User: The target is the molybdopterin synthase sulfur carrier subunit from Chloroflexota.

Target sequence: MPIVKIPAPLRAYVDGQKAIIIDGSTVSETVLNLAEKYPSIRQQIFDPEGRLRAFIKIFVEKENIKELIDGLDIDIQESDSLVIIASIAGGQ

Starting nanobody, numbered sequentially along the chain: QVQLVESGGGLVQAGGSLRLSCAASGYTSSIDQIGWFRQAPGKEREGVAAMVIEYDIPLYADSVKGRFTISRDKGKNTVYLQMDSLKPEDTATYYCAALTLDDSLVASFHWGQGTQVTVSS

Predicted complex (target, then binder):
Amino acid sequence: MPIVKIPAPLRAYVDGQKAIIIDGSTVSETVLNLAEKYPSIRQQIFDPEGRLRAFIKIFVEKENIKELIDGLDIDIQESDSLVIIASIAGGQ
Amino acid sequence: QVQLVESGGGLVQAGGSLRLSCAASGYTSSIDQIGWFRQAPGKEREGVAAMVIEYDIPLYADSVKGRFTISRDKGKNTVYLQMDSLKPEDTATYYCAALTLDDSLVASFHWGQGTQVTVSS
């Protein structure tokens, strides 16, 4: 099961955890499962229509390489980590 | 209070290189990201590059990918922007910026005074 790394400002919504093991085989499935397990984080990362907010970026760490994912249907493996980031370049 | 001091700007010919520095001092414990914005005359300020401090993840605007490299010296709270293969269109005032985020991901920016980069053809 992949690890999801939580940005510091949002850790209060996930019981103060920096990283959470969440089941999922794609980026979108994993982030949705995170929000299902911790409903209070949902409003911080998704818009009311269920899409990621424009300034949220998700990186996939594959073994020793960090890669920005530009799509939510990207397959992920058990050894992968997701890093949720609010991007300075994303318009805020 | 966070204070940001940029240096390293100047005049360079197209194809040349410059290295910008940004030293952060003061209250720095809540900074999420530190990086660089630029503004050319008659244009809006735009993001260039940023470092996500906790994870050392670099972020780049598409227009500078492969040419610019952001790095950080943890010991000095200093962020560097190595600018290679410079083009006249990179001419701008470059501002260091620090980003803090609240628990609703609302950003507050702290800006440096800016340093001029001029690329002649």

Expert: All structures and effects on binding here are computed, so they are presumably reasonable estimates, but none is measured.

User: What would you expect from S104->T in the binder's CDR3?

Expert: Expect stronger binding, probably, and this becomes the current lead. Serine grazes target Q44 and R53, while threonine grazes Y13 and Q44. Such faint contacts hardly explain the gain, though the branched side chain may steady the loop.

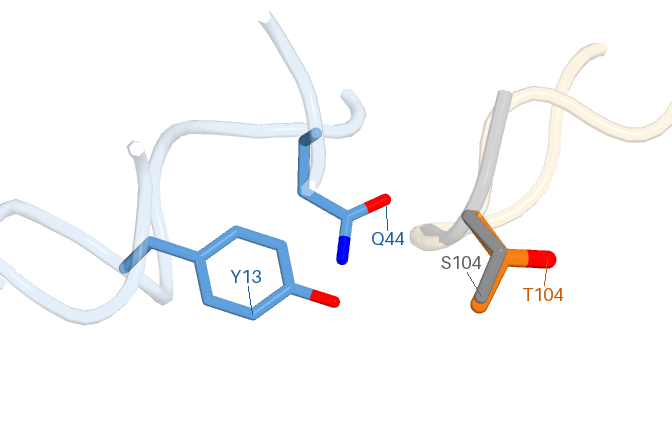
S104->T near target Y13 and Q44, with the old side chain gray, the new one orange and target residues blue. The close-ups each come from a single predicted structure, whose polar contacts are dashed; only those that persist from model to model count as bonds in the text.

User: How does A50->V/L59->V/D103->E change binding?

Expert: It leaves predicted binding about as is, so the current lead stays. In CDR2, V50 reaches target A89 where alanine has no steady contact, but shortening L59 trades packing on target F59, I85 and S87 for a light touch on the latter two. In CDR3, E103 loses aspartate's packing and backbone hydrogen bond with target Y13. Gains and losses may cancel.

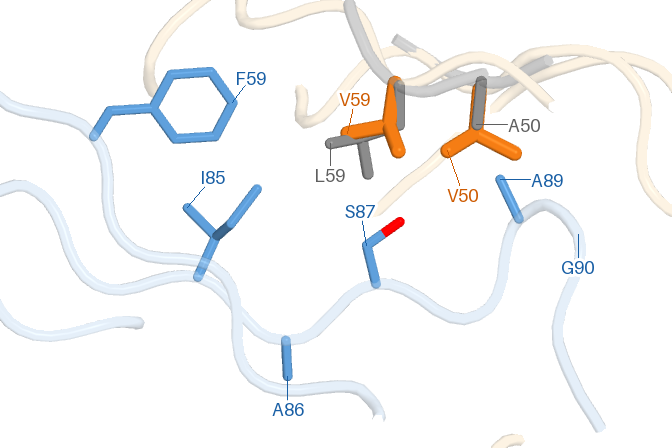
L59->V and A50->V with target F59, I85, S87 and A89.

User: Rank A107->W against the current lead.

Expert: The current lead is predicted to bind more strongly, and it stays. This CDR3 alanine has no steady contact, whereas tryptophan packs against target A8 and P9 and hydrogen-bonds to the P9 backbone. However, the binder shifts, and CDR2 loses its Y55 hydrogen bond to target R11 and some packing on V83 and F59. The bulky ring seems to gain its contacts at CDR2's expense.

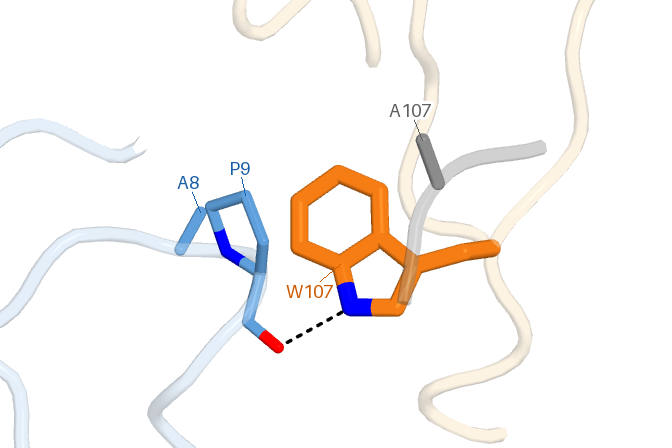
A107->W by target A8 and P9, with the old binder laid onto the new pose.

User: I need a binder at least as good as the current lead. Does Q33->E clear that bar?

Expert: Yes, it roughly matches it in the prediction, without replacing it. In CDR1, Q33 hydrogen-bonds to the backbone of target A86. Glutamate instead lies against S87, I88 and A89, bonding to S87 and the backbones of the other two. Binder L101 gains target A86 and I88, while I57 loses V83. Either polar side chain apparently finds partners along this stretch.

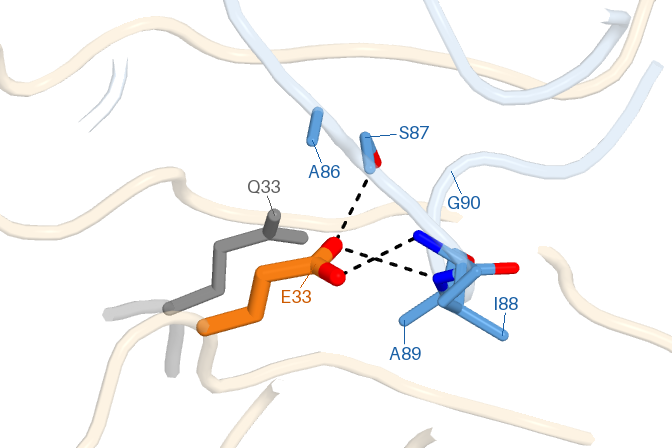
Q33->E alongside target A86 through G90.

User: Classify the effect of D102->T/D103->P/V106->I on binding.

Expert: Predicted to be essentially unchanged, so none is kept. Within CDR3, position 102 still only brushes target P9, and 106 still has no steady partner. P103 keeps the packing and backbone hydrogen bond with target Y13, suggesting these need no acidic side chain. Binder Y55 gains a bond to the target's I6 backbone and loses packing on I85.

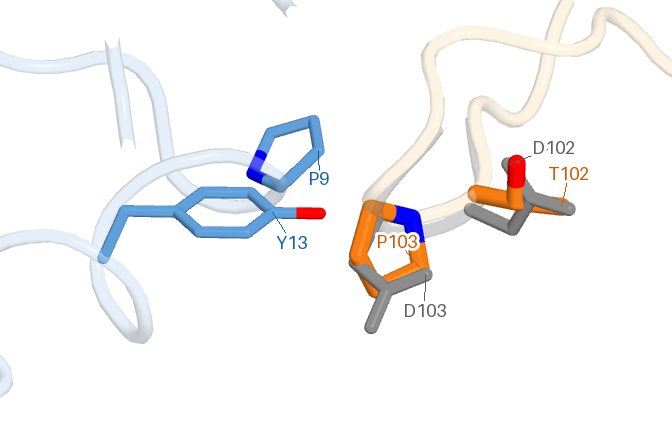
D103->P and D102->T near target P9 and Y13.

User: What would you expect from Q33->A?

Expert: Expect much weaker binding, likely, and the current lead stands. Alanine cannot make glutamine's hydrogen bond to the target's A86 backbone, and the binder finds no reliable placement. Since glutamate is tolerated, this position probably needs polar reach to the target's main chain.

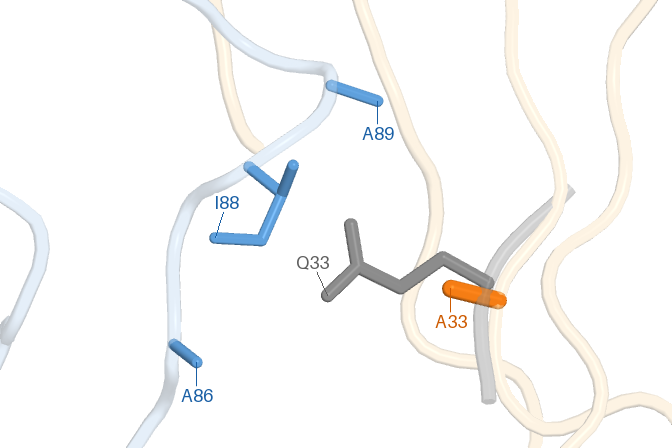
Q33->A near target A86, I88 and A89, with the variant laid onto the earlier pose.

User: What does D32->F/L59->M/A107->L do?

Expert: It sharply erodes predicted binding and is dropped. In the current lead, CDR1's D32 skims target P9, L59 rests on target F59, I85 and S87, and A107 has no steady contact. The variant's position is too uncertain to read new contacts. Crowding at 107 would echo the tryptophan result, but any of these substitutions could be responsible.

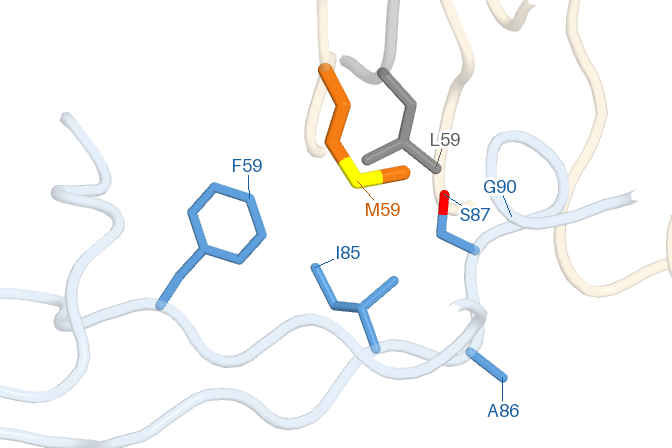
L59->M among target F59, I85, A86, S87 and G90.

User: Which binds more strongly, A50->H or the current lead?

Expert: Neither; they look equivalent in the prediction, so the lead stays. Unlike alanine, histidine hydrogen-bonds to target S87 and presses against S87, I88 and A89. The binder moves, bringing its D32 and L99 onto target P9 and L101 onto A8, but D103 lets go of target Y13 and I57 of V83. This looks like an even exchange.

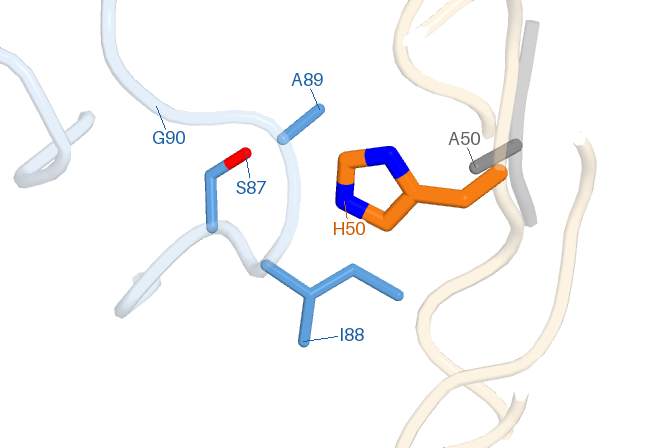
A50->H beside target S87 through G90.

User: Is Y55->F/L101->F/D103->P at least as good as the current lead?

Expert: Yes, it is predicted to surpass it, and all three substitutions join T104 in the new lead. In CDR2, F55 gives up tyrosine's hydrogen bond to target R11, keeps K5, V83 and I85, and adds P7. In CDR3, F101 covers target A86 as well as P9, although L105 loses P9. P103 preserves the Y13 contacts. Broader nonpolar packing may be the benefit, but no single substitution can take the credit.

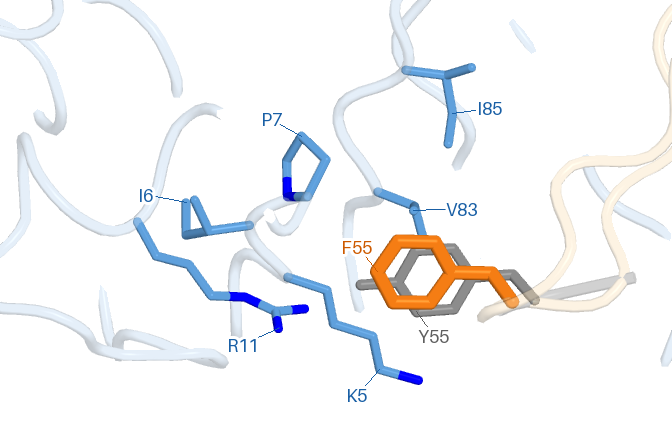
Y55->F with target K5, P7, R11, V83 and I85.

User: Does E54->Y/L59->V/A107->V increase binding, decrease it or leave it unchanged?

Expert: A large decrease is predicted, so the current lead holds. Tyrosine cannot form the salt bridge from CDR2's E54 to target R11. Valine shortens the side chain lying on target F59, I85 and S87, and adds bulk at 107, where alanine just touches target I88. No dependable complex emerges. L59->V appears in an earlier neutral round, which casts more suspicion on the other two without separating them.

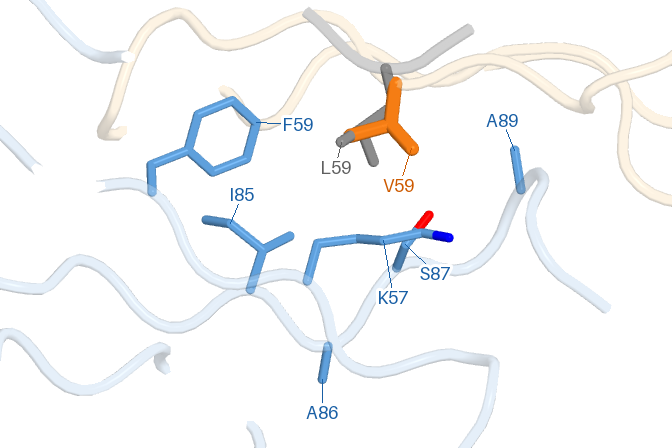
L59->V near target K57, F59, I85 and S87.

User: What would you expect from I57->R/L105->I/F109->I?

Expert: Probably far weaker binding, leaving the lead in place. CDR2's I57 sits against target F59, L68, V83 and I85. In CDR3, L105 meets target L10, F55 and A86, and F109 meets I88. The prediction cannot settle on a position for the variant. Arginine's charge plausibly suits its greasy patch poorly, but the other two contacts are reshaped as well.

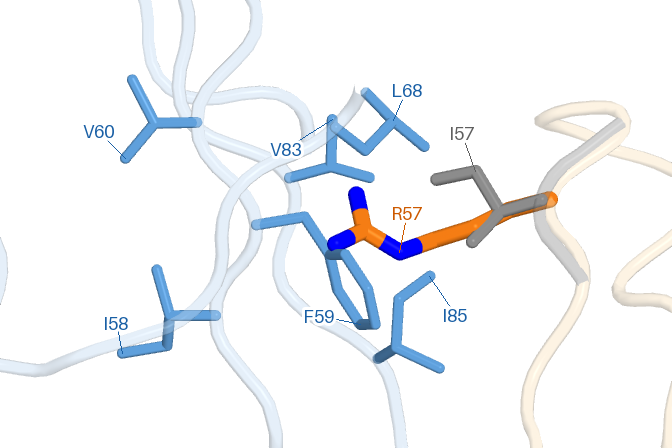
I57->R near target F59, L68, V83 and I85, with the variant laid onto the earlier pose.

User: How does I57->T/F101->L/T104->S affect binding?

Expert: It cuts predicted binding severely and is not kept. Smaller, more polar T57 retains target F59 and I85 and meets K66, but loses L68 and V83. L101 keeps target P9 and exchanges A86 for I88, while position 104 stays peripheral. Binder F55 gains packing on target I6 and a backbone hydrogen bond with K66. Two substitutions undo changes from favorable rounds, so threonine cannot be singled out.

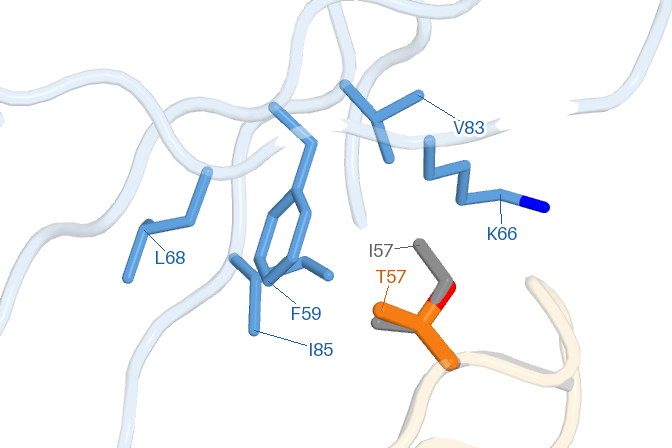
I57->T with target F59, K66, L68, V83 and I85.

User: Rank Q33->W against the current lead.

Expert: The lead is predicted to bind far more strongly and remains. With tryptophan replacing the glutamine bonded to the target's A86 backbone, no credible arrangement appears. Alanine fares similarly and glutamate does not, which points to a need for a slender polar side chain.

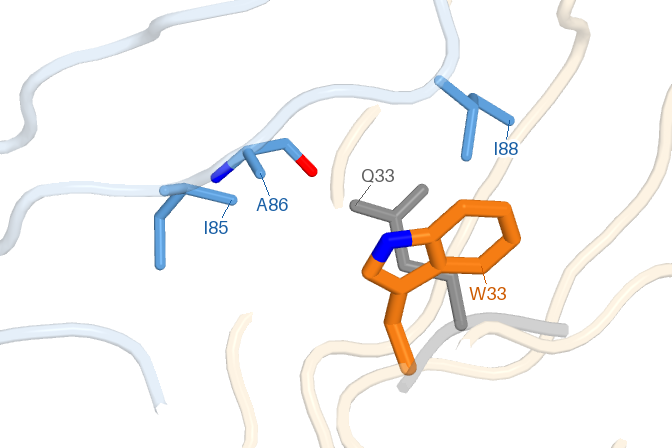
Q33->W beside target I85, A86 and I88.

User: Does L105->D keep up with the current lead?

Expert: No, it falls short in the prediction and is set aside. Leucine nestles against target L10, F55 and A86, whereas aspartate holds nothing steadily, probably because its charge is ill suited to that nonpolar surface. The binder shifts: its Q33 gains target I88 and its I57 gains K66, but packing on target P7, L68 and A86 is lost.

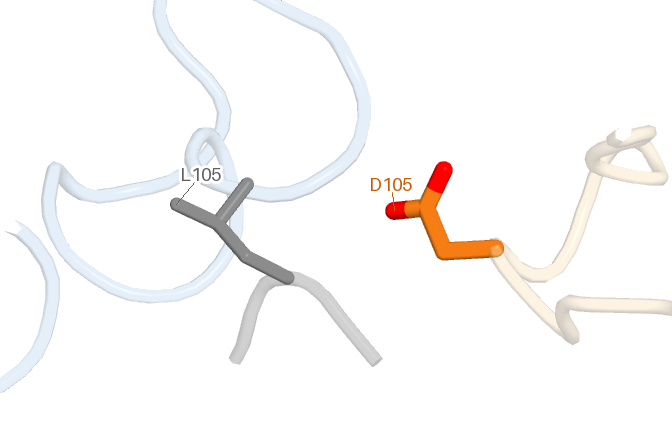
L105->D, with the old binder laid onto the new pose and no target residue near enough to draw.

User: How would you classify L99->I?

Expert: Predicted binding is increased, and I99 enters the current lead. Both side chains at this CDR3 position lean on target I88, so the contacts do not explain the difference. Isoleucine's branching may simply fit more snugly.

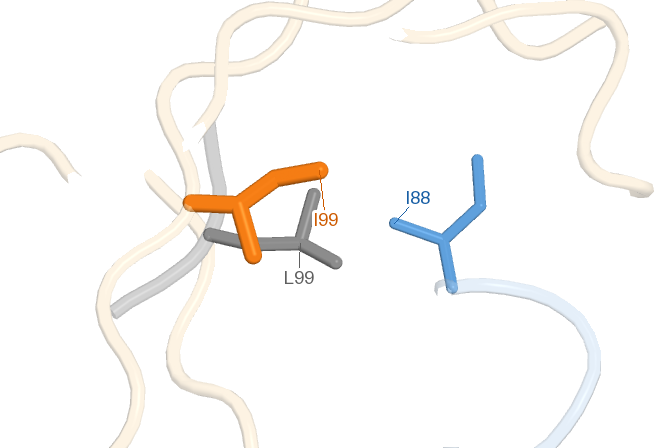
L99->I against target I88.

User: What would you expect from I57->L/F101->K/T104->P?

Expert: Expect much weaker binding, likely, so the current lead is retained. L57 meets target I85 instead of F59, K66 and V83. K101 leaves target P9 and A86 for A8, and P104 loses threonine's light contacts. Binder Q33 gains target I88, and framework G47 bonds to the target's G90 backbone. However, binder F55 loses target P7, and P103 loses its bond to Y13. Disrupted packing in both loops is a plausible cause, with the blame unresolved.

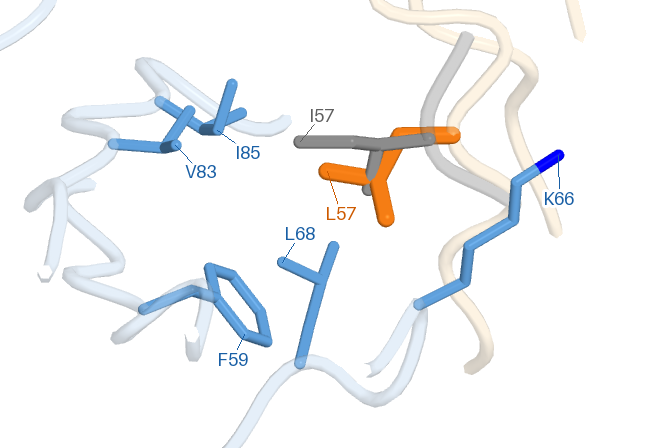
I57->L among target F59, K66, L68, V83 and I85.

User: Which design is best overall, and what does this target want?

Expert: The best carries Y55->F/L99->I/L101->F/D103->P/S104->T. It is predicted to bind far better than the start, with moderate confidence in the modelled interface.

Its sequence: QVQLVESGGGLVQAGGSLRLSCAASGYTSSIDQIGWFRQAPGKEREGVAAMVIEFDIPLYADSVKGRFTISRDKGKNTVYLQMDSLKPEDTATYYCAAITFDPTLVASFHWGQGTQVTVSS

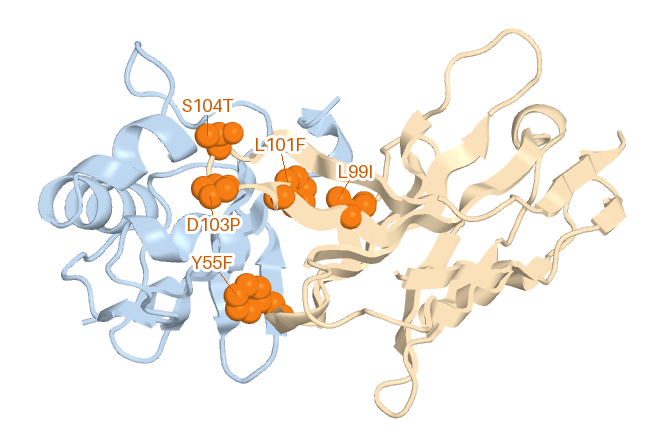
The whole final complex, target pale blue and binder pale orange, with side chains that differ from the start as orange spheres.

The predictions favor nonpolar packing with a few polar anchors. Binder V52, F55, I57 and L59 cover the surface around target F59, V83 and I85. Binder F37, A50 and I99 gather around target I88. Binder F101 meets target P9 and A86, while L105 meets target L10 and F55. The support for F55, F101 and P103 is joint, whereas I99 and T104 each help alone.

For anchors, the predictions favor glutamine or glutamate at binder 33, reaching the target's backbone. The lead also keeps E54 paired with target R11, and P103 against target Y13, though the latter contact is lost in some neutral rounds.

They argue against alanine or tryptophan at 33, aspartate at 105 and tryptophan at 107. Replacing I57 or E54, or otherwise enlarging A107, looks risky, although that evidence comes only from combined substitutions. Added contacts are no guarantee of a predicted gain, especially when the binder must shift to make them.